Side-chain replacements in a nanobody against a thioesterase domain

A tryptophan lay exposed on a β-sheet of the target, a thioesterase domain-containing protein from Pseudomonadota, among valines, leucines and charged residues. Nothing here was measured: structures and binding outcomes alike were computed predictions.

Target sequence: MTGDTSPQTLIQTLGQHRLVLMEGGRAVIEYMAGMHMCHSGGVVQGGFVTGWIDAAMAHAVMSSAGRDVAPMSLDVKVSFFAPARPGLVVAEGWIEKGGKSTCFTEGVLRDGQGNVLAKASSTIRLIPLAKVEAGSRAALA

Starting nanobody sequence: QVQLQESGGGLVQAGGSLRLSCAASGSIDSSYLMGWYRQAPGKQREFVAISYGTTRYYAGSVKGRFTISRDNAKNTVYLQMNSLEPEDTAVYYCNVRRGYDSYWGQGTQVTVSA

Predicted complex (target, then binder):
């Protein structure tokens, strides 16, 4: 009999421990990296590192944007400098250049001692929430 | 180029108070995160507190006893430490960062005797 896996939220899947700050075009999020995120060498898979910094950059945009928009990442580029390992890691994101509908963001991942593990950049588009609702209920003619 | 100078450490009995200061020189402004870390003997450096904008955030072990404050005009961050316990004994480090830039002070010793 196979075990059943309950659905997890994105926050739970990424191991979000605490939202430390989210204001002024900047966000800092603490994550607790677990063994389930690692390959056999005890090093966190790059996809989780990417997910952590991407979330921080998106939160940075949300810290400045109104609640009537949603951020949509158009790209994410990550440079990996050192391995991430189980334990506390801290992602920081910030708006490098903001615009009306497009934000250019940067991000960094640090370990619990403050050492840089990775850097990232992303282009984030702001999409009005009203447009999502209008487009989803198109009538059949 | 940012240089940090901590001060205010010393020896204090349990239950006492100390106030740490960290003055930053160079080109910093309100866009920098300023905060405190500490390292006890035989342990790794750990987060204590951070200040940015209106956000003041604390490690669980110091919340309610420590208060971080900041004077942006003087580029100085403070750590008021009340109700000190022997477990607070450590070298306290100032950290100032923005994005990829991160600067550390030399550290100031805090020793809390029983």
């Amino acid at each position: 009999m196979t075990g059943d896996t309950s659905p997890q939220t994105l926050i739970q899947t990424l191991g979000q421990h605490r939202l430390v700050l989210m204001e002024g075009g900047r966000a800092v999020i603490e994550y607790m990296a677990g063994m389930h995120m690692c390959h056999s060498g005890g090093v966190v898979q790059g996809g989780f590192v990417t997910g952590w910094i991407d979330a921080a950059m998106a939160h940075a945009v949300m810290s400045s944007a109104g609640r009537d928009v949603a951020p949509m990442s158009l790209d994410v580029k990550v440079s990996f400098f050192a391995p991430a390992r189980p334990g506390l890691v801290v992602a920081e994101g910030w708006i490098e250049k903001g615009g009306k509908s497009t934000c250019f963001t940067e991000g960094v991942l640090r370990d619990g001692q403050g050492n840089v593990l990775a850097k990232a950049s992303s282009t984030i588009r702001l999409i009005p929430l009203a447009k999502v609702e209008a487009g989803s209920r198109a009538a059949l003619a | 180029q940012v240089q940090l100078q901590e001060s205010g450490g010393g020896l204090v009995q349990a239950g006492g108070s100390l106030r740490l200061s960290c003055a930053a020189s160079g080109s910093i402004d309100s866009s920098y995160l300023m905060g405190w870390y500490r390292q006890a003997p035989g342990k790794q450096r750990e987060f204590v507190a951070i200040s940015y904008g209106t956000t003041r955030y604390y490690a669980g072990s110091v919340k309610g006893r420590f208060t971080i404050s900041r004077d942006n005009a003087k580029n100085t961050v403070y750590l008021q430490m009340n109700s000190l316990e022997p477990e607070d004994t450590a070298v306290y480090y100032c950290n100032v960062r923005r994005g990829y830039d991160s600067y550390w002070g030399q550290g100031t010793q805090v020793t809390v005797s029983a």

Numbering is sequential along each chain and follows no antibody scheme. In the starting model, the binder's CDR3 laid Y100 against that tryptophan, target W94, while CDR2 hydrogen-bonded to target E23 and CDR1 rested on target L21 and R26. Each mutant was made from the best design so far and compared with it.

As for G99→Y/Y100→W in CDR3, the binder was predicted to end up binding worse. The G99 backbone had hydrogen-bonded to target R110, and Y100 to target E106 and the A120 backbone. The mutant could not be placed reliably, so either added bulk or the missing hydroxyl at 100 might have been responsible.

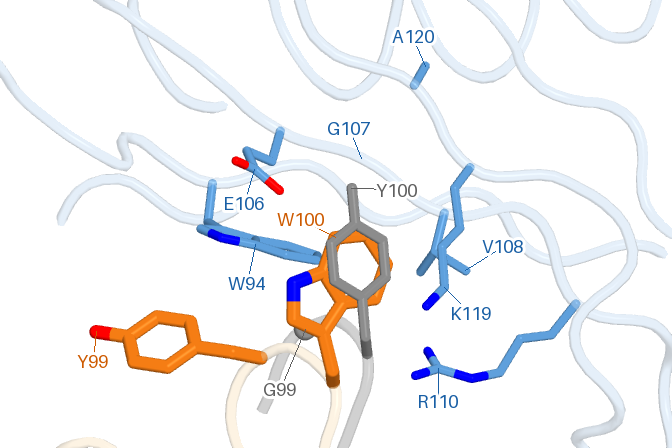
G99→Y/Y100→W near target W94, E106 and R110, with old side chains gray, new ones orange and target residues blue. Throughout, dashed lines are the polar contacts of just the one model drawn; the text counts only contacts that most of the models share.

In silico, the S31→L/G99→V mutant's affinity declined sharply. S31, in CDR1, had only grazed target R26, and no dependable complex emerged afterwards. A β-branched valine may have restricted the CDR3 backbone where it met target R110, though neither replacement was tested alone.

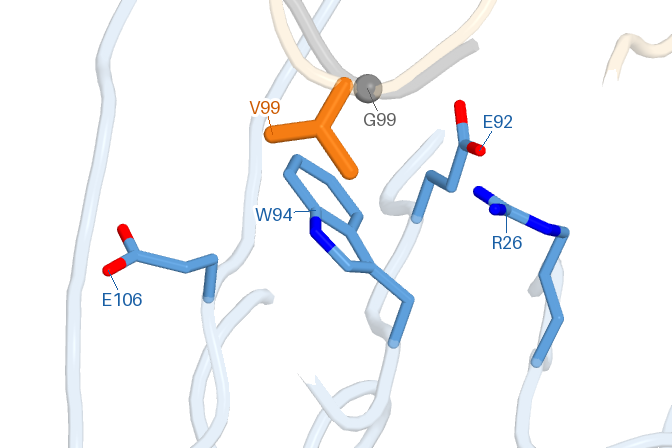
G99→V, laid onto the earlier pose, near target R26, E92, W94 and E106.

The thing to know about G53→K/G99→I is that it greatly weakened the predicted interaction. Both CDR2 and CDR3 lost a glycine, one beside target E23 and the other bonded to target R110. Lost backbone freedom was a possible cause, but the new contacts were uncertain.

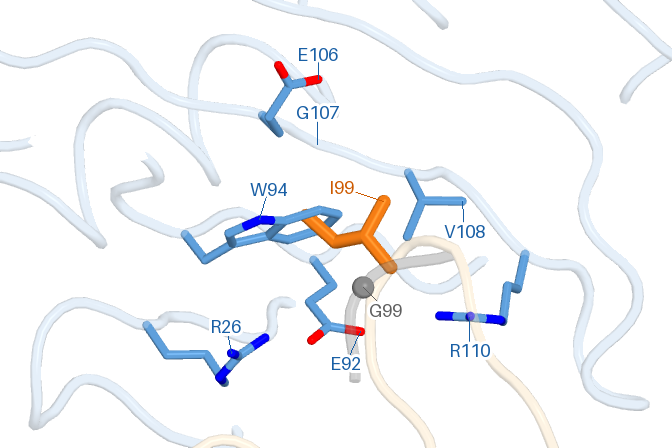
G99→I, laid onto the earlier pose, near target E92, W94 and R110.

Modelled engagement of the target by the G99→W mutant waned. Here a replacement at 99 was enough by itself to do harm. With no trustworthy pose, I could only infer that an indole fitted poorly where glycine had brought the loop up to target R110.

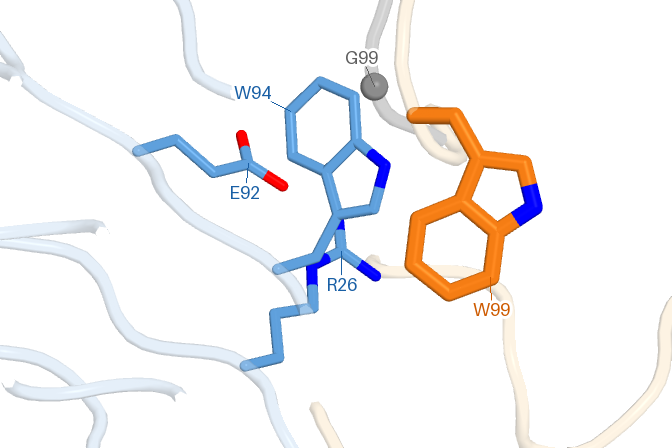
G99→W near target R26, E92 and W94.

The binder bearing Y52→H/R98→K was predicted to underperform the best design so far by a wide margin. Y52, in CDR2, had lain across target L21, E23 and R26, whereas R98, in CDR3, only brushed R26. The smaller, more polar histidine may have covered that patch less well, although its placement was unresolved.

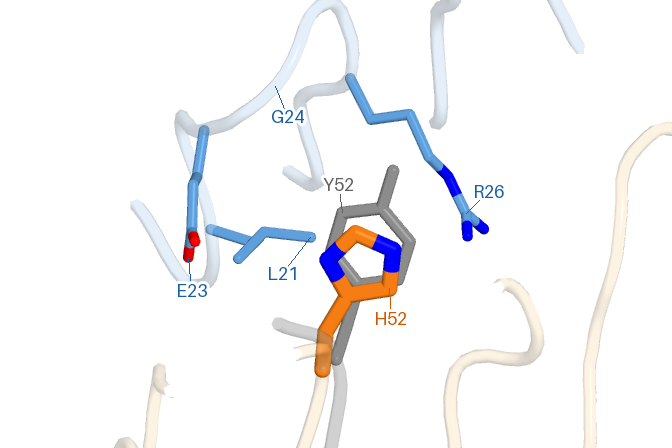
Y52→H near target L21, E23, G24 and R26.

I50→V/Y52→H likely made the nanobody a far looser binder, according to the calculation. This CDR2 pair trimmed a marginal contact with target V20 and again removed the tyrosine, leaving no convincing pose. Two large losses sharing histidine pointed toward position 52, without isolating it.

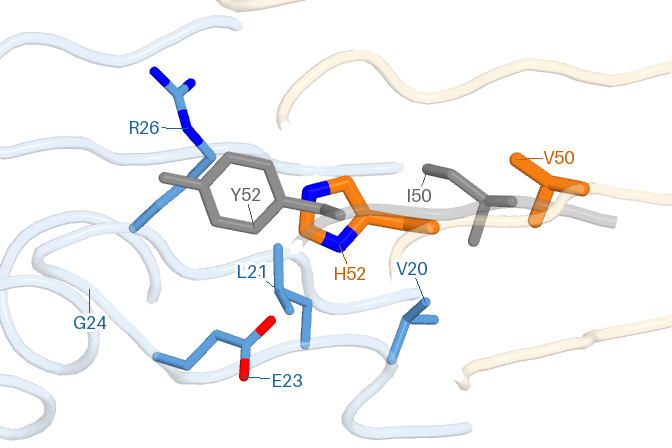
I50→V/Y52→H near target V20, L21, E23 and R26.

As for L33→G/R97→Y, the binder ended up with poorer computed binding. Glycine removed the CDR1 side chain resting on target L21 and R26, and tyrosine removed the CDR3 charge paired with target E92. Either loss could have mattered, and the model was too uncertain to separate them.

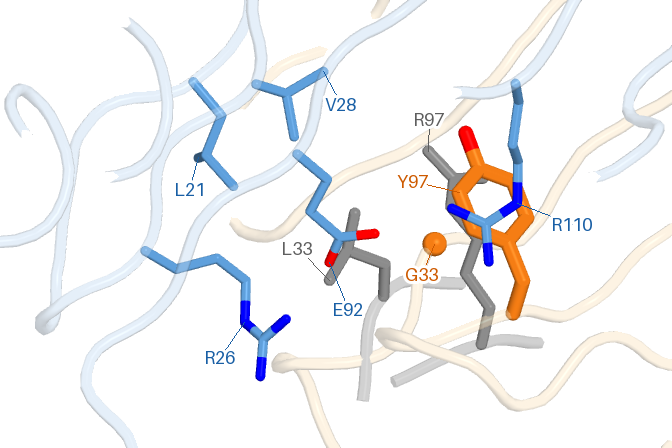
L33→G/R97→Y near target L21, R26, E92 and R110.

In silico, the T55→M mutant's affinity declined. T55, in CDR2, had touched target L21 and held target E23 through both backbone and side-chain hydrogen bonds. Methionine is longer and has no hydroxyl to offer that carboxylate, a plausible explanation that no reliable structure could confirm.

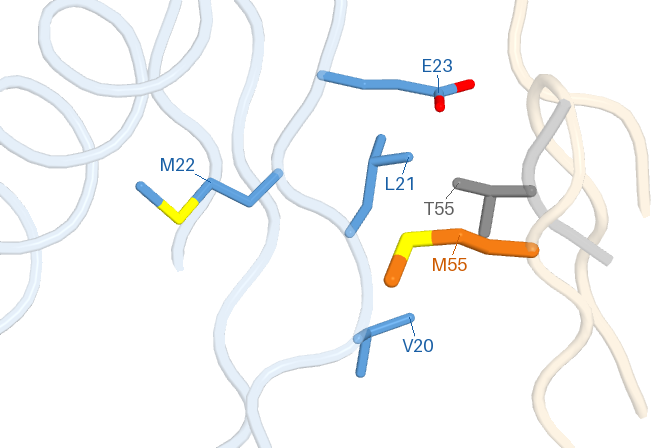
T55→M near target V20, L21, M22 and E23.

The thing to know about Y57→T is that it strengthened the predicted interaction. This CDR2 tyrosine had hydrogen-bonded to target R18 and leaned on R18 and V20. Threonine kept the V20 contact and bonded to its backbone. Binder F47 now met target R18 and V20, and binder I50 settled on V20, while binder Q44 left target Q113. The shorter side chain apparently let its neighbours approach the strand, and it was carried forward.

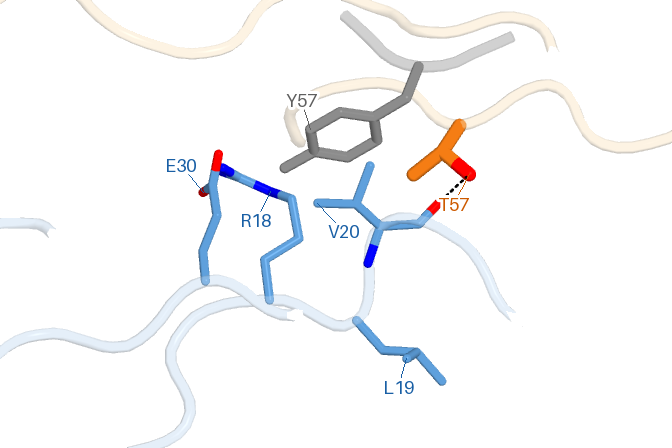
Y57→T near target R18, L19, V20 and E30.

Computed engagement of the target by the T54→S/R97→K mutant intensified. Serine retained the CDR2 hydroxyl and the hydrogen bonds to target E23. Binder R97 had by now been only loosely near target V28, E92 and R110, and lysine was similarly loose near V28, V90 and E92. The contacts did not explain the gain, but both replacements were kept.

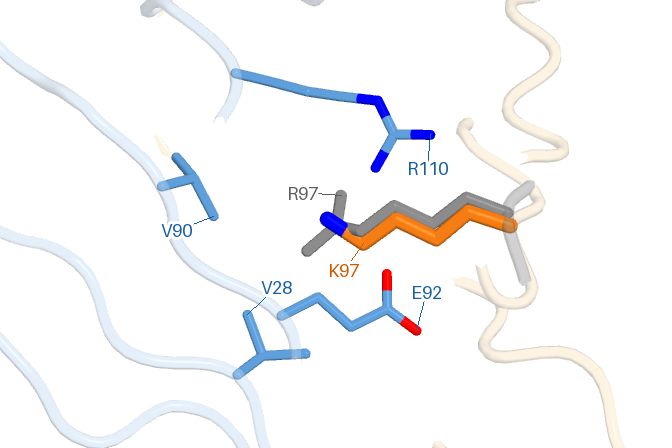
R97→K near target V28, V90, E92 and R110.

The binder bearing G53→A/Y100→W underperformed the best design so far in the prediction. Alanine, like glycine, hardly reached target E23. Tryptophan still covered target W94, V108 and K119, but the hydrogen bonds to target E106 and R110 were gone. That suggested aromatic packing was only part of the tyrosine's contribution, though alanine may have shared the blame.

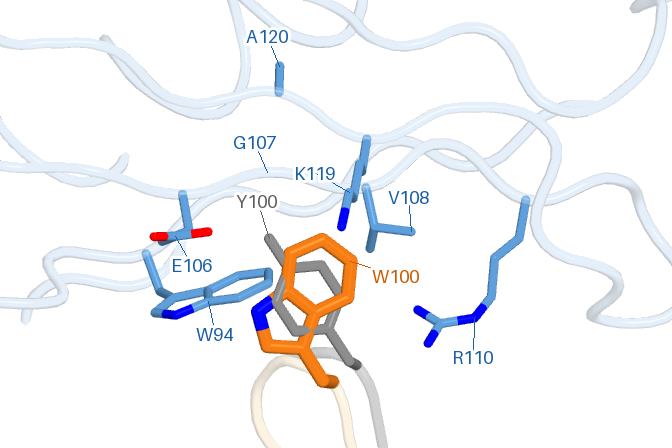
Y100→W near target W94, E106, V108, R110 and K119.

G53→R/T57→Y was expected to make the nanobody a much looser binder. Arginine lay against target E23 and G24, and binder S31 and Y52 gained hydrogen bonds to target R26 and G24, respectively. Tyrosine touched target R18 and V20 but lacked threonine's bond to the backbone. Binder F47 also lost its packing, and binder G99 a bond to target E92. The losses seemingly outweighed the gains.

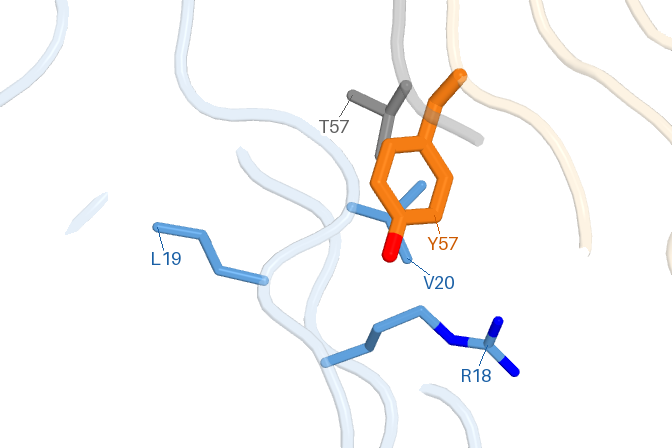
T57→Y near target R18, L19 and V20.

As for T57→Y alone, the binder was predicted to end up binding far worse. No credible pose was found, but tyrosine was evidently costly in this background even without arginine at 53, perhaps because threonine's bond to the target V20 backbone was forfeited.

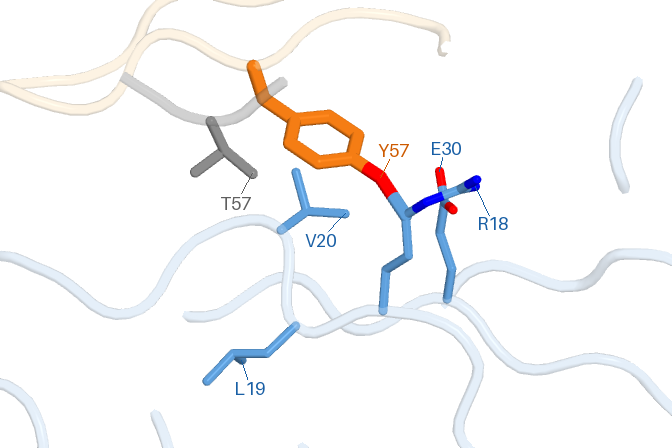
T57→Y near target R18, L19, V20 and E30.

In silico, the K97→R/S102→Q mutant's affinity improved. Within CDR3, the restored arginine only skimmed target V28 and E92, whereas glutamine lay against target R110, which serine had scarcely reached. The longer reach at 102 was the more visible explanation, though it was not isolated, and both replacements were carried forward.

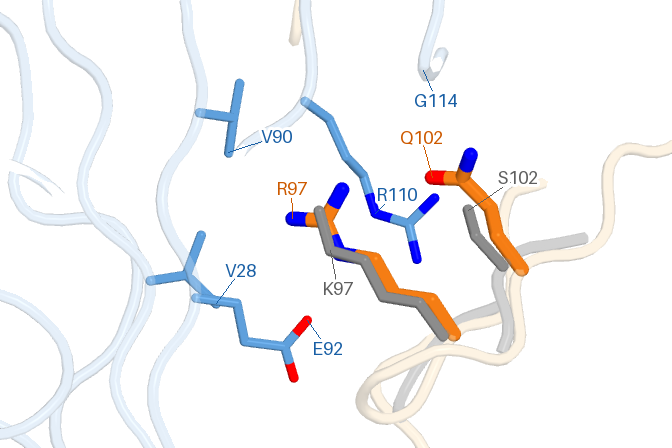
K97→R/S102→Q near target V28, E92, R110 and G114.

The thing to know about T57→Y/Q102→D is that it severely weakened the modelled interaction. It removed the threonine bonded to target V20 and the glutamine lying on target R110. Aspartate might seem a natural partner for that arginine, but without a secure pose or a separate test its effect remained unknown.

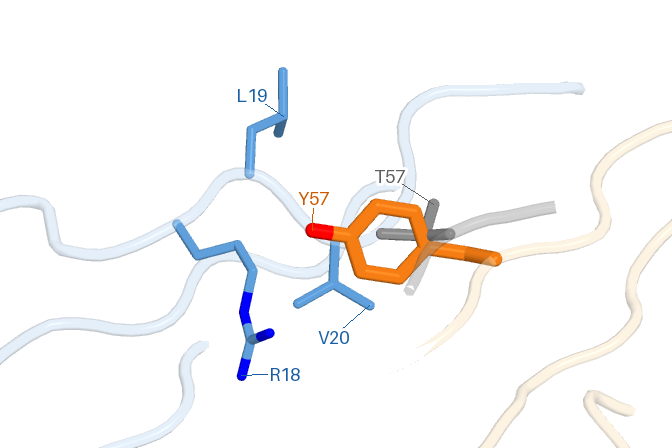
T57→Y near target R18, L19 and V20.

Predicted engagement of the target by the A59→Q/G99→K mutant persisted about unchanged. Position 59, in CDR2, stayed at the fringe of target R18. Lysine kept the backbone bond to target R110 and lost the one to E92, but lay along target W94 and formed a salt bridge with target E96. Binder S31 also gained a bond to target R26. These exchanges may have cancelled out, and the pair was not kept.

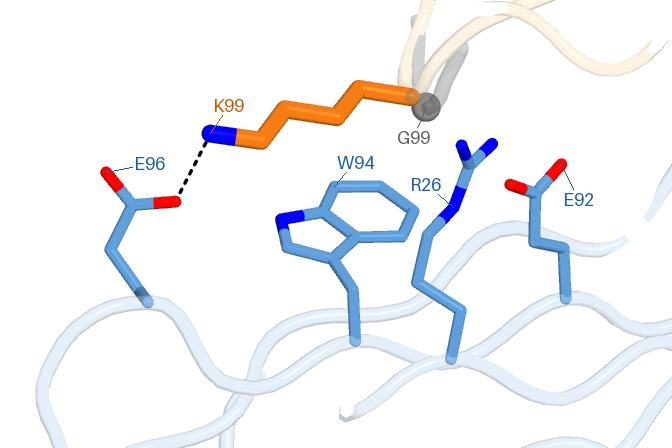
G99→K near target R26, E92, W94 and E96.

G53→R/T57→Y, now on the design carrying R97 and Q102, was predicted to make the nanobody a tighter binder. Arginine again met target E23 and G24, but this time tyrosine lay on target V20 and E30 and hydrogen-bonded to E30. Binder F47 and I50 lost their packing, while framework Y37 met target Q113 and G114, and framework Q44 regained Q113. Since this pair had fared badly with K97 and S102, the CDR3 changes perhaps favored a different seating that gave the tyrosine a polar partner. Both replacements were kept.

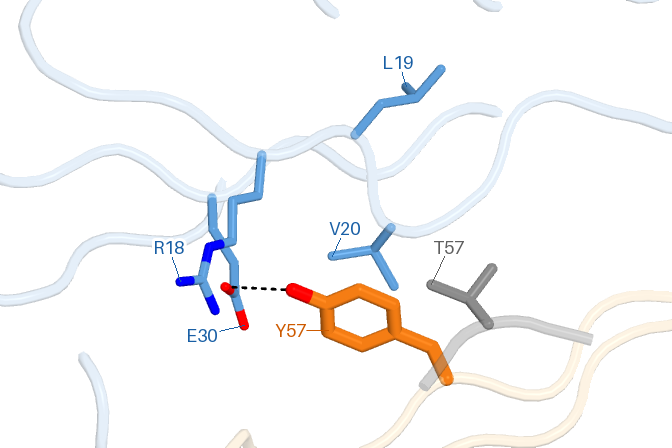
T57→Y near target R18, L19, V20 and E30.

That mutant was the best overall, with a confidently modelled interface and far better predicted binding than the start. Because positions 57 and 97 had reverted, its net changes were G53→R/T54→S/S102→Q.

Final sequence: QVQLQESGGGLVQAGGSLRLSCAASGSIDSSYLMGWYRQAPGKQREFVAISYRSTRYYAGSVKGRFTISRDNAKNTVYLQMNSLEPEDTAVYYCNVRRGYDQYWGQGTQVTVSA

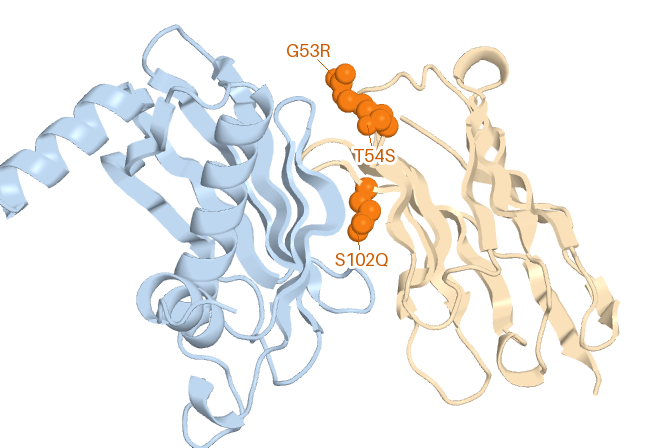
The whole final complex, with the target pale blue, the binder pale orange and the side chains changed by G53→R/T54→S/S102→Q as orange spheres.

Around target L21, E23 and R26, the predictions favored a binder with leucine at 33, tyrosine at 52, and small hydroxyl side chains at 54 and 55 to hold the E23 carboxylate. Across the sheet they favored tyrosine at binder 100, covering target W94 and V108 while bonding to E106. Beside it in the final model, binder R97 paired with target E92, and binder Q102 bonded to target R110 and the G114 backbone. Framework Y37, Q44 and R45 lined the target's Q113 loop.

Binder position 57 depended on context. Threonine bonded to the target V20 backbone was preferred until tyrosine, accompanied by R53, R97 and Q102, reached target E30. The predictions argued against methionine at binder 55 and tryptophan at 99. On the weaker evidence of paired replacements, they also disfavored histidine at 52, tryptophan at 100, and tyrosine or β-branched residues at 99, where only lysine appeared a tolerable substitute for glycine.